Mutating a minibinder against an Amycolatopsis anti-sigma factor antagonist

The target is an anti-sigma factor antagonist from Amycolatopsis.

Target sequence: MTVTSGDGEHREVPFSVSVARPDGAEVVIAVAGEIDLTTSEDLKETFEEALEPVPGKLVVDLEGVEFCDSTGLATLVGINDRCNTQGVALRFLPSPTIRRLASKTGLSTLLPLA

Starting minibinder: PEEELERALREVKAEILEKIAEYLRREAEAGDGELPPEEEAEYGRRMRELGERYKELRRELARAQQ

Here is the predicted structure of the unmutated complex.
Amino acid sequence: MTVTSGDGEHREVPFSVSVARPDGAEVVIAVAGEIDLTTSEDLKETFEEALEPVPGKLVVDLEGVEFCDSTGLATLVGINDRCNTQGVALRFLPSPTIRRLASKTGLSTLLPLA
Amino acid sequence: PEEELERALREVKAEILEKIAEYLRREAEAGDGELPPEEEAEYGRRMRELGERYKELRRELARAQQ
């Protein structure tokens, strides 16, 4: 790992998304880092794969998310809509960042948070 | 009709997301990350209005599908 001088005081959590299947009926998607235009496609692709086969329950664990812009929020709403259409019991686990965004923007109207 | 309710729901949802995006852009432009209190209050009123419309349309759609 290389430390960059000049602005080395910044530290970013790398974007990551992973899938776990703790049992046959539940899928967990864990997301960390920043959700924005450049990372939303990876999240969408992972979500699509998690629905093959369609689970009874999906947990989207956002506890590691430290930043989310409007593109990221629209992606999360799209995930919620898709799960509603397919009858998947969806649960989001918010980070402090996501909870703050929801509180100040009113996002909870479109997106159930735990 | 069911088709018209589905269109109305999509439109209200799009407007909610557009208002959220606009809010976040304005917040970023504000320098200190905070909007004037009057602008915050107006945003809150609008979002409450849109949210109630969204919930009403969802209820109407559910009834139409029975």

All structures and outcomes described here are computed predictions, not laboratory measurements.

The first variant is A21N/E27D, both in the binder's first helix. Ala21 only grazes target Ser70, while Glu27 lies against target Lys104 and forms a salt bridge with it. Predicted binding is weaker than for the starting design, which remains the baseline, the best design so far. Asn21 rests on Ser70, and Asp27 keeps the salt bridge but loses the packing, probably because it is one carbon shorter. Either mutation could be responsible for the setback.

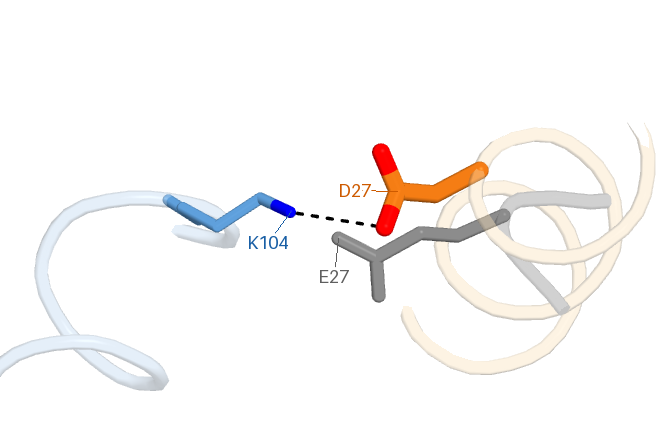
E27D beside target Lys104, with the old side chain in gray, the new one in orange and the target in blue. Each close-up shows one of several predicted models, with close polar atoms joined by dashes; only those that persist from model to model count as bonds in the text.

A21L/Y43F changes Ala21 again, along with Tyr43 in the second helix, which packs against target Thr105 and hydrogen bonds to its backbone. This variant is predicted to bind much more weakly, and it has no reliable placement on the target. Phenylalanine lacks the hydroxyl needed for that bond, and leucine may crowd target Ser70, but the two effects cannot be separated.

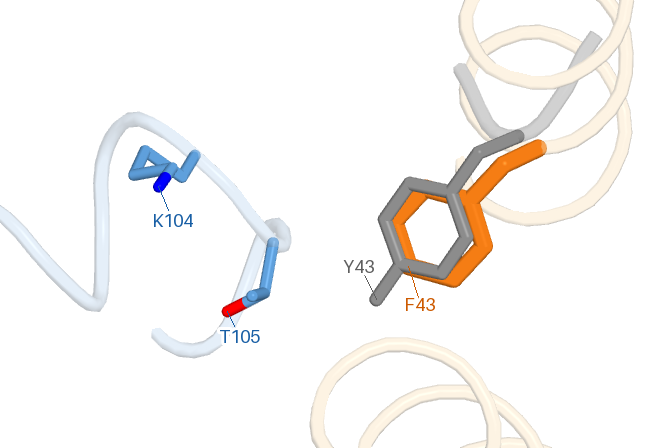
Y43F with target Lys104 and Thr105.

I20E/Y23R alters two first-helix residues: Ile20, which sits against target Thr105 and Leu107, and Tyr23, which lies on target Lys104 and Thr105. The pair is expected to hurt badly, and how the chains would meet becomes uncertain. Plausibly, glutamate brings a charge into a greasy contact, while arginine puts a positive charge near that of Lys104.

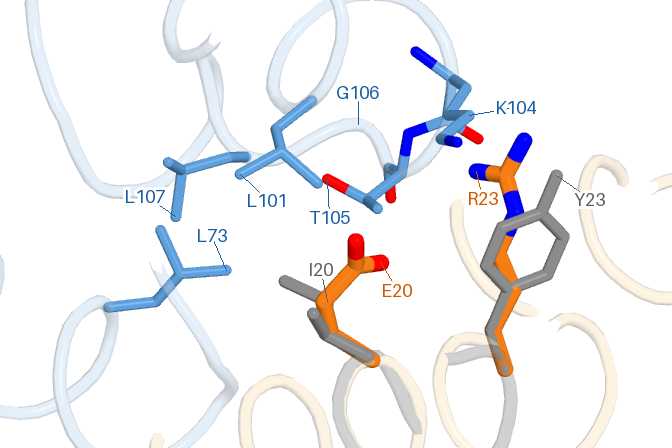
I20E/Y23R overlaid on the baseline's pose, near target Leu73, Lys104, Thr105 and Leu107.

R59A trims a second-helix arginine that has no lasting contact with the target. Predicted binding is essentially unchanged, so the baseline keeps Arg59. The alanine does not engage the target either.

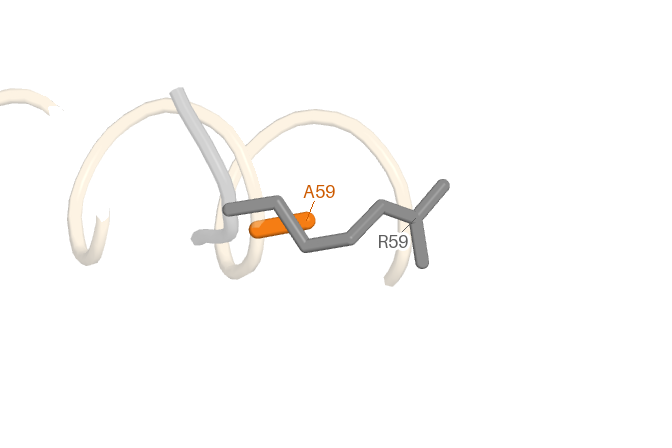
R59A, with no target residue near enough to show.

E27T/K55H replaces Glu27, the partner of target Lys104, and Lys55, a second-helix residue with no consistent contact. The variant is predicted to bind more weakly. Thr27 loses the salt bridge and only brushes Lys104, while His55 skims target Thr109 and Leu110. Binder Lys13 and Leu17 also come away from Leu110, so lost packing may matter as much as the lost charge pair, or more.

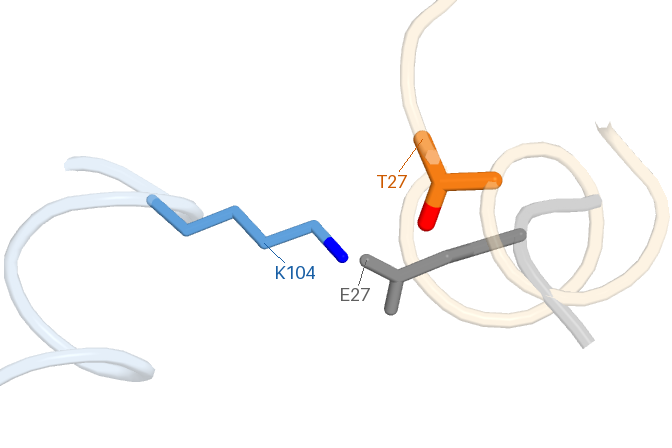
E27T next to target Lys104.

K13T/G44H makes one change in each helix. Lys13 lies against target Val77, Asp81 and Leu110 and forms a salt bridge with Asp81, whereas Gly44 has no stable contact. Predicted binding is stronger, and this becomes the baseline. Thr13 hardly reaches Val77 and Asp81, and His44 hydrogen bonds to the backbone of target Lys104. Binder Tyr54 gains a hydrogen bond to Asp81, Lys55 settles on Leu110 and Arg58 on target Asn84, although Leu17 leaves Leu110. The shorter threonine may free Asp81 for the second helix while histidine adds an anchor, but this variant alone cannot divide the credit.

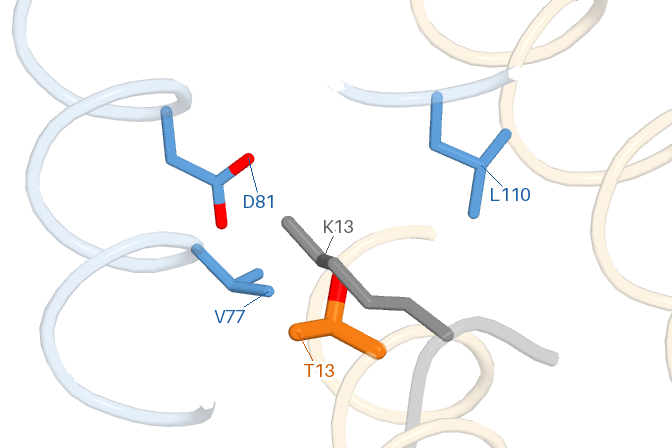
K13T with target Val77, Asp81 and Leu110.

R59A is now made on the new baseline, where Arg59 still has no regular partner on the target. This time it is expected to help, and it is carried forward. Ala59 makes no lasting contact either, so the contacts do not explain the gain. The same mutation can fare differently in different backgrounds.

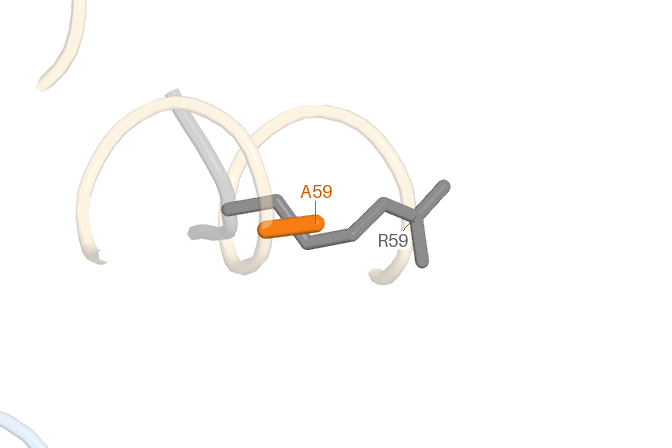
R59A on the binder, with no target residue within drawing range.

Y54S removes a second-helix tyrosine that hydrogen bonds to target Asn80 and Asp81. Predicted binding is far weaker. Ser54 makes neither bond and just grazes target Leu110, which also loses its packing with binder Lys55. A new hydrogen bond from binder Thr13 to Asp81 does not compensate. Serine has a hydroxyl too, but it apparently takes the long tyrosine ring to carry that group to its partners.

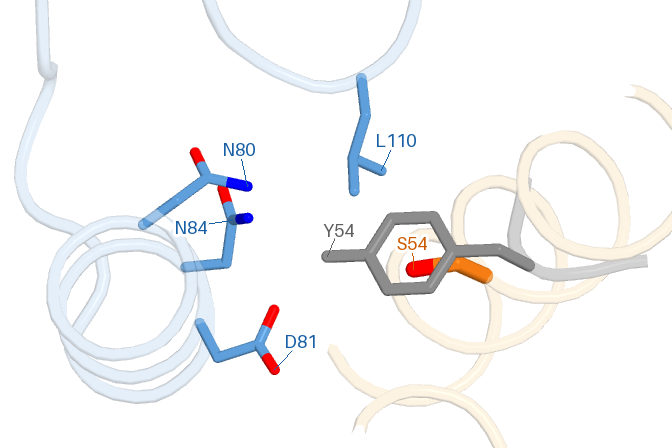
Y54S with target Asn80, Asp81, Asn84 and Leu110.

Y23W/Y43Q swaps two other tyrosines. In this baseline Tyr23 rests on target Lys104, and Tyr43 still packs against target Thr105 and bonds to its backbone. The result is weaker predicted binding, even though the interface gains contacts. Gln43 keeps both interactions, and Trp23 covers Lys104 and Thr105 and bonds to the Lys104 backbone. Binder Ile20 reaches target Leu73 and His44 reaches target Ser103 and Gly106, while Lys55 slips off target Leu110. These contacts offer no clear explanation, though holding a flexible glutamine in place may cost more than holding a ring.

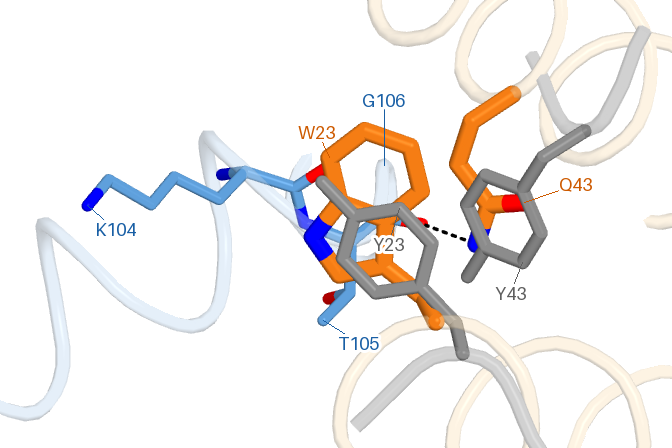
Y23W/Y43Q around target Lys104, Thr105 and Gly106.

G51M/R58N changes Gly51, which scarcely meets target Leu110, and Arg58, which forms a salt bridge with target Asp81 and leans on Asn84. Together these second-helix mutations are expected to hurt a great deal. Met51 packs against target Leu107 and Leu110, but binder Lys55 loses its hold on Leu110, and Asn58 keeps only the Asn84 contact. The missing salt bridge is a plausible cause, although methionine may also fit poorly.

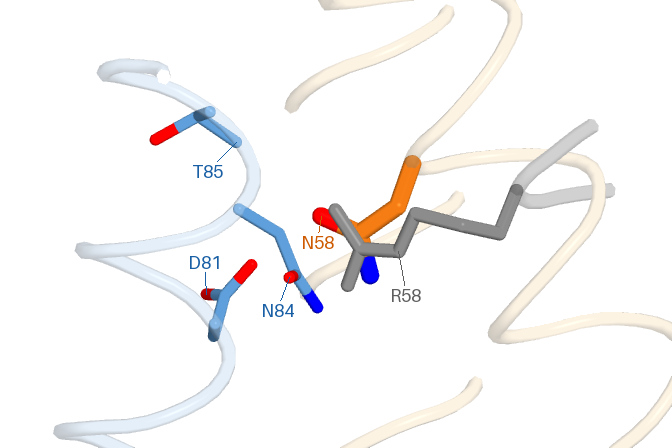
R58N facing target Asp81, Asn84 and Thr85.

T13K restores the original lysine where Thr13 lightly touches target Val77 and Asp81. The variant is predicted to bind more weakly. Lys13 packs against both and regains its salt bridge, while binder Lys55 loses its packing on target Leu110. This single change shows that threonine is preferred here in its own right, perhaps because lysine competes with binder Tyr54 and Arg58 for Asp81.

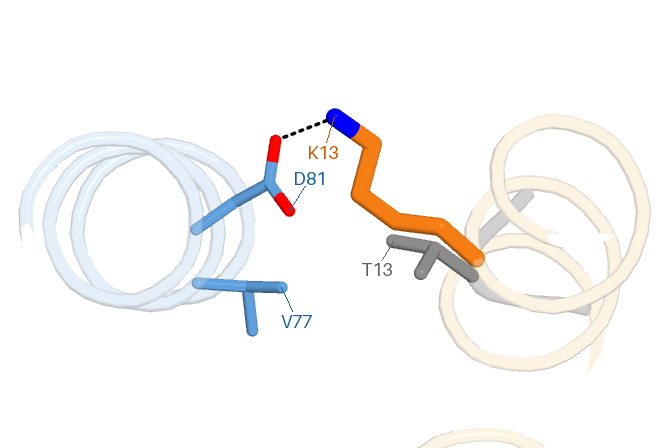
T13K beside target Val77 and Asp81.

Y43W/R58K makes two seemingly conservative swaps, at Tyr43, bonded to the backbone of target Thr105, and at Arg58, which engages target Asp81 and Asn84. Predicted binding is much weaker, and no dependable arrangement of the complex emerges. Tryptophan is bulkier and has no hydroxyl, and lysine keeps the charge but lacks arginine's broad hydrogen-bonding head. Either difference could be enough.

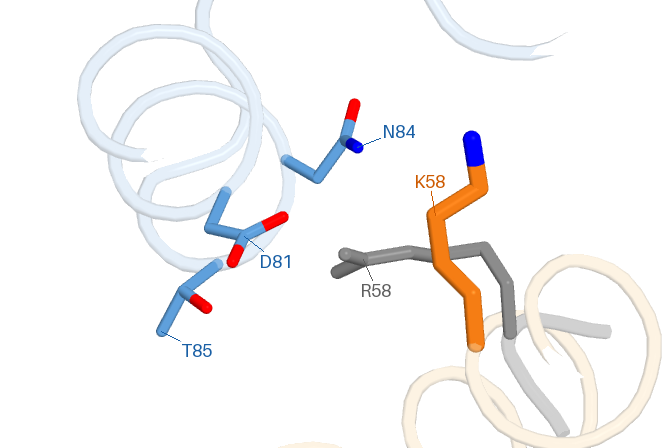
R58K with target Asp81, Asn84 and Thr85.

G51I adds a branched hydrophobic side chain where Gly51 makes only glancing contact with target Leu110. The variant is predicted to bind more tightly and becomes the baseline. Ile51 packs against Leu110, binder Tyr54 gains a hydrogen bond to target Asn84, and Tyr23 settles on target Thr105. Binder Ile20 trades Thr105 for target Leu73, and Lys55 gives up Leu110. Isoleucine probably fills a gap beside that leucine, and replacing glycine may also steady the helix.

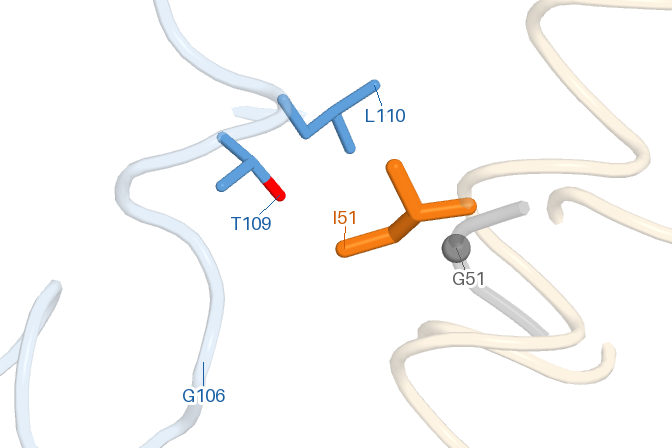
G51I near target Gly106, Thr109 and Leu110.

K55H/Q65L replaces Lys55, now hydrogen bonded to the backbone of target Thr109, and Gln65, which lies near the binder's end without a stable contact. Predicted binding stays about level, and the baseline stands. His55 makes the same backbone bond, Leu65 stays off the target, and binder Ile51 picks up Thr109. Histidine seems able to do the lysine's job here.

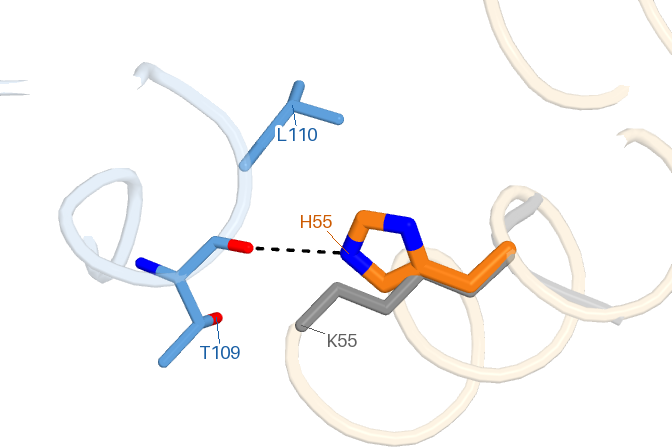
K55H beside target Thr109 and Leu110.

I20Y puts an aromatic ring in place of Ile20, which nestles against target Leu73 and Leu107. It is expected to hurt severely. Tyr20 touches both leucines as well as target Ser70, Leu101 and Thr105, but binder Leu24 loses its contact with Thr105. The ring is probably too large or too polar for this spot, so touching more of the target does not amount to fitting it better.

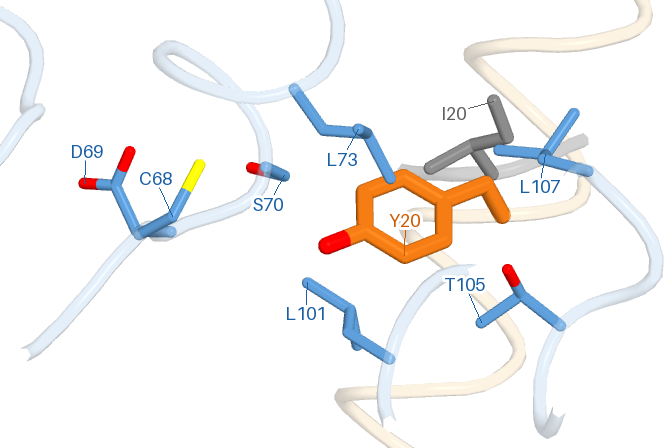
I20Y among target Ser70, Leu73, Leu101, Thr105 and Leu107.

T13K/I51L changes Thr13, at the fringe of target Val77 and Asp81, and Ile51, which sits on target Leu110. Predicted binding is weaker. Lys13 again meets Val77 and pairs with Asp81, and Leu51 keeps the Leu110 contact. Binder Tyr54 loses its bond to target Asn84, Tyr23 leaves target Thr105, and Ile20 shifts from target Leu73 back to Thr105. Since T13K was unfavorable alone, leucine cannot be singled out for blame.

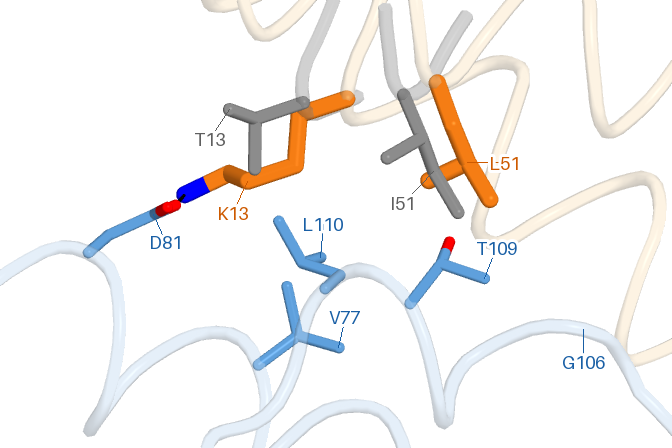
T13K/I51L with target Val77, Asp81, Thr109 and Leu110.

I20V/Q65L shortens Ile20, the partner of target Leu73 and Leu107, and again replaces the unengaged Gln65. The variant is predicted to bind about as well as the baseline and is not kept. Val20 rests on target Thr105 and Leu107, and Leu65 finds no partner. A slightly smaller branched hydrophobic residue appears to suit this site too.

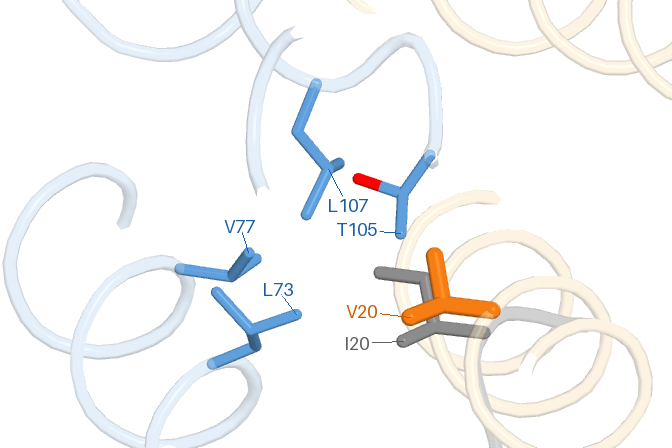
I20V with target Leu73, Val77, Thr105 and Leu107.

E27S removes the glutamate that lies along target Lys104 and pairs with its charge. It is expected to make little difference, and Glu27 stays. Ser27 only brushes Lys104 and binder Ile20 loses target Leu73, but the backbone of binder Gly33 gains a hydrogen bond to Lys104. That bond may compensate, or the salt bridge may simply be worth little, in which case the earlier setbacks with E27D and E27T could stem from their companion mutations.

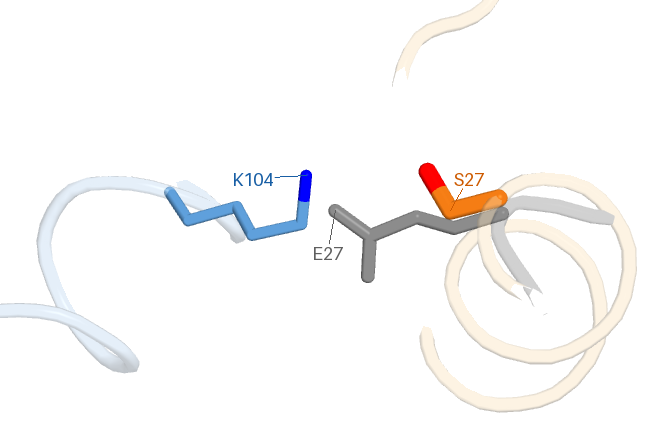
E27S next to target Lys104.

A62V enlarges an alanine late in the second helix that has no persistent target contact. Predicted binding is much the same, and the mutation is not adopted. Val62 also stays clear of the target, and binder Arg58 loses a hydrogen bond to the backbone of target Asp81 at no evident cost.

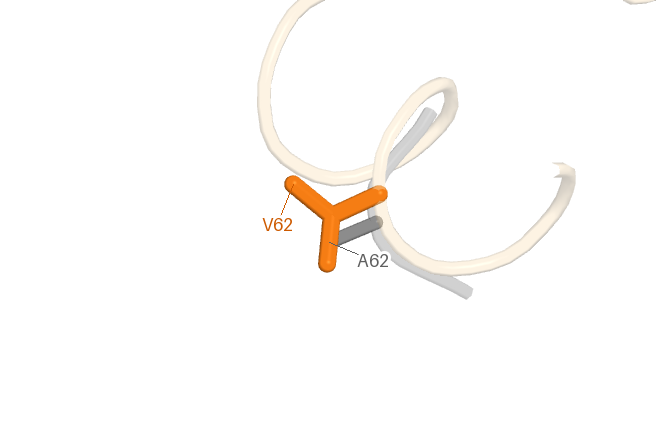
A62V, with no target residue close enough to appear.

The best design overall is K13T/G44H/G51I/R59A, which is predicted to bind far more tightly than the starting design and has a confidently modelled interface.

Final sequence: PEEELERALREVTAEILEKIAEYLRREAEAGDGELPPEEEAEYHRRMRELIERYKELRAELARAQQ

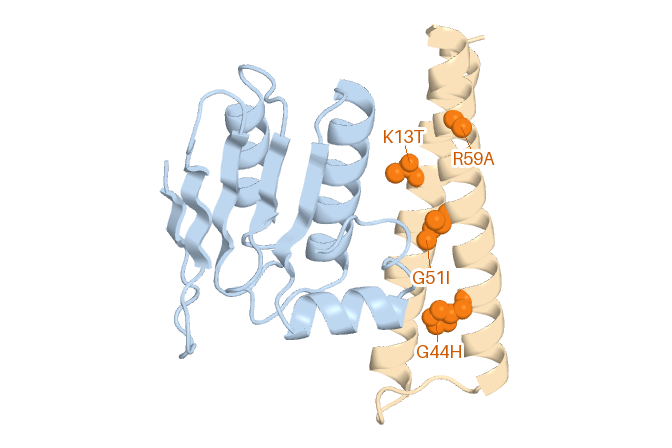
The whole final complex, with the target in pale blue, the binder in pale orange and the side chains of K13T/G44H/G51I/R59A as orange spheres.

Against this target, the predictions favor a hydrophobic center of moderately sized side chains. Binder Leu17 covers target Ala74 and Val77, Leu24 covers target Ser70 and Thr105, and Ile51 meets target Leu110. Binder position 20, against target Leu107, suits isoleucine or valine.

Around that center, they favor polar groups with enough reach. On one side, binder Tyr43 and His44 bond to the backbone of target Thr105 and Lys104, with the binder's Tyr23 ring lying over both. On the other, binder Tyr54 and Arg58 engage target Asp81 and Asn84, with the arginine also reaching Thr85. Binder positions 27, 55, 62 and 65 each tolerate at least one substitution, and alanine at 59 is favored for reasons the contacts do not reveal.

The predictions argue against lysine at binder position 13, a bulky tyrosine at 20 and a short serine at 54. They also suggest avoiding a charge at 20 and leaving Tyr23, Tyr43 and Arg58 alone, although that evidence comes only from paired mutations.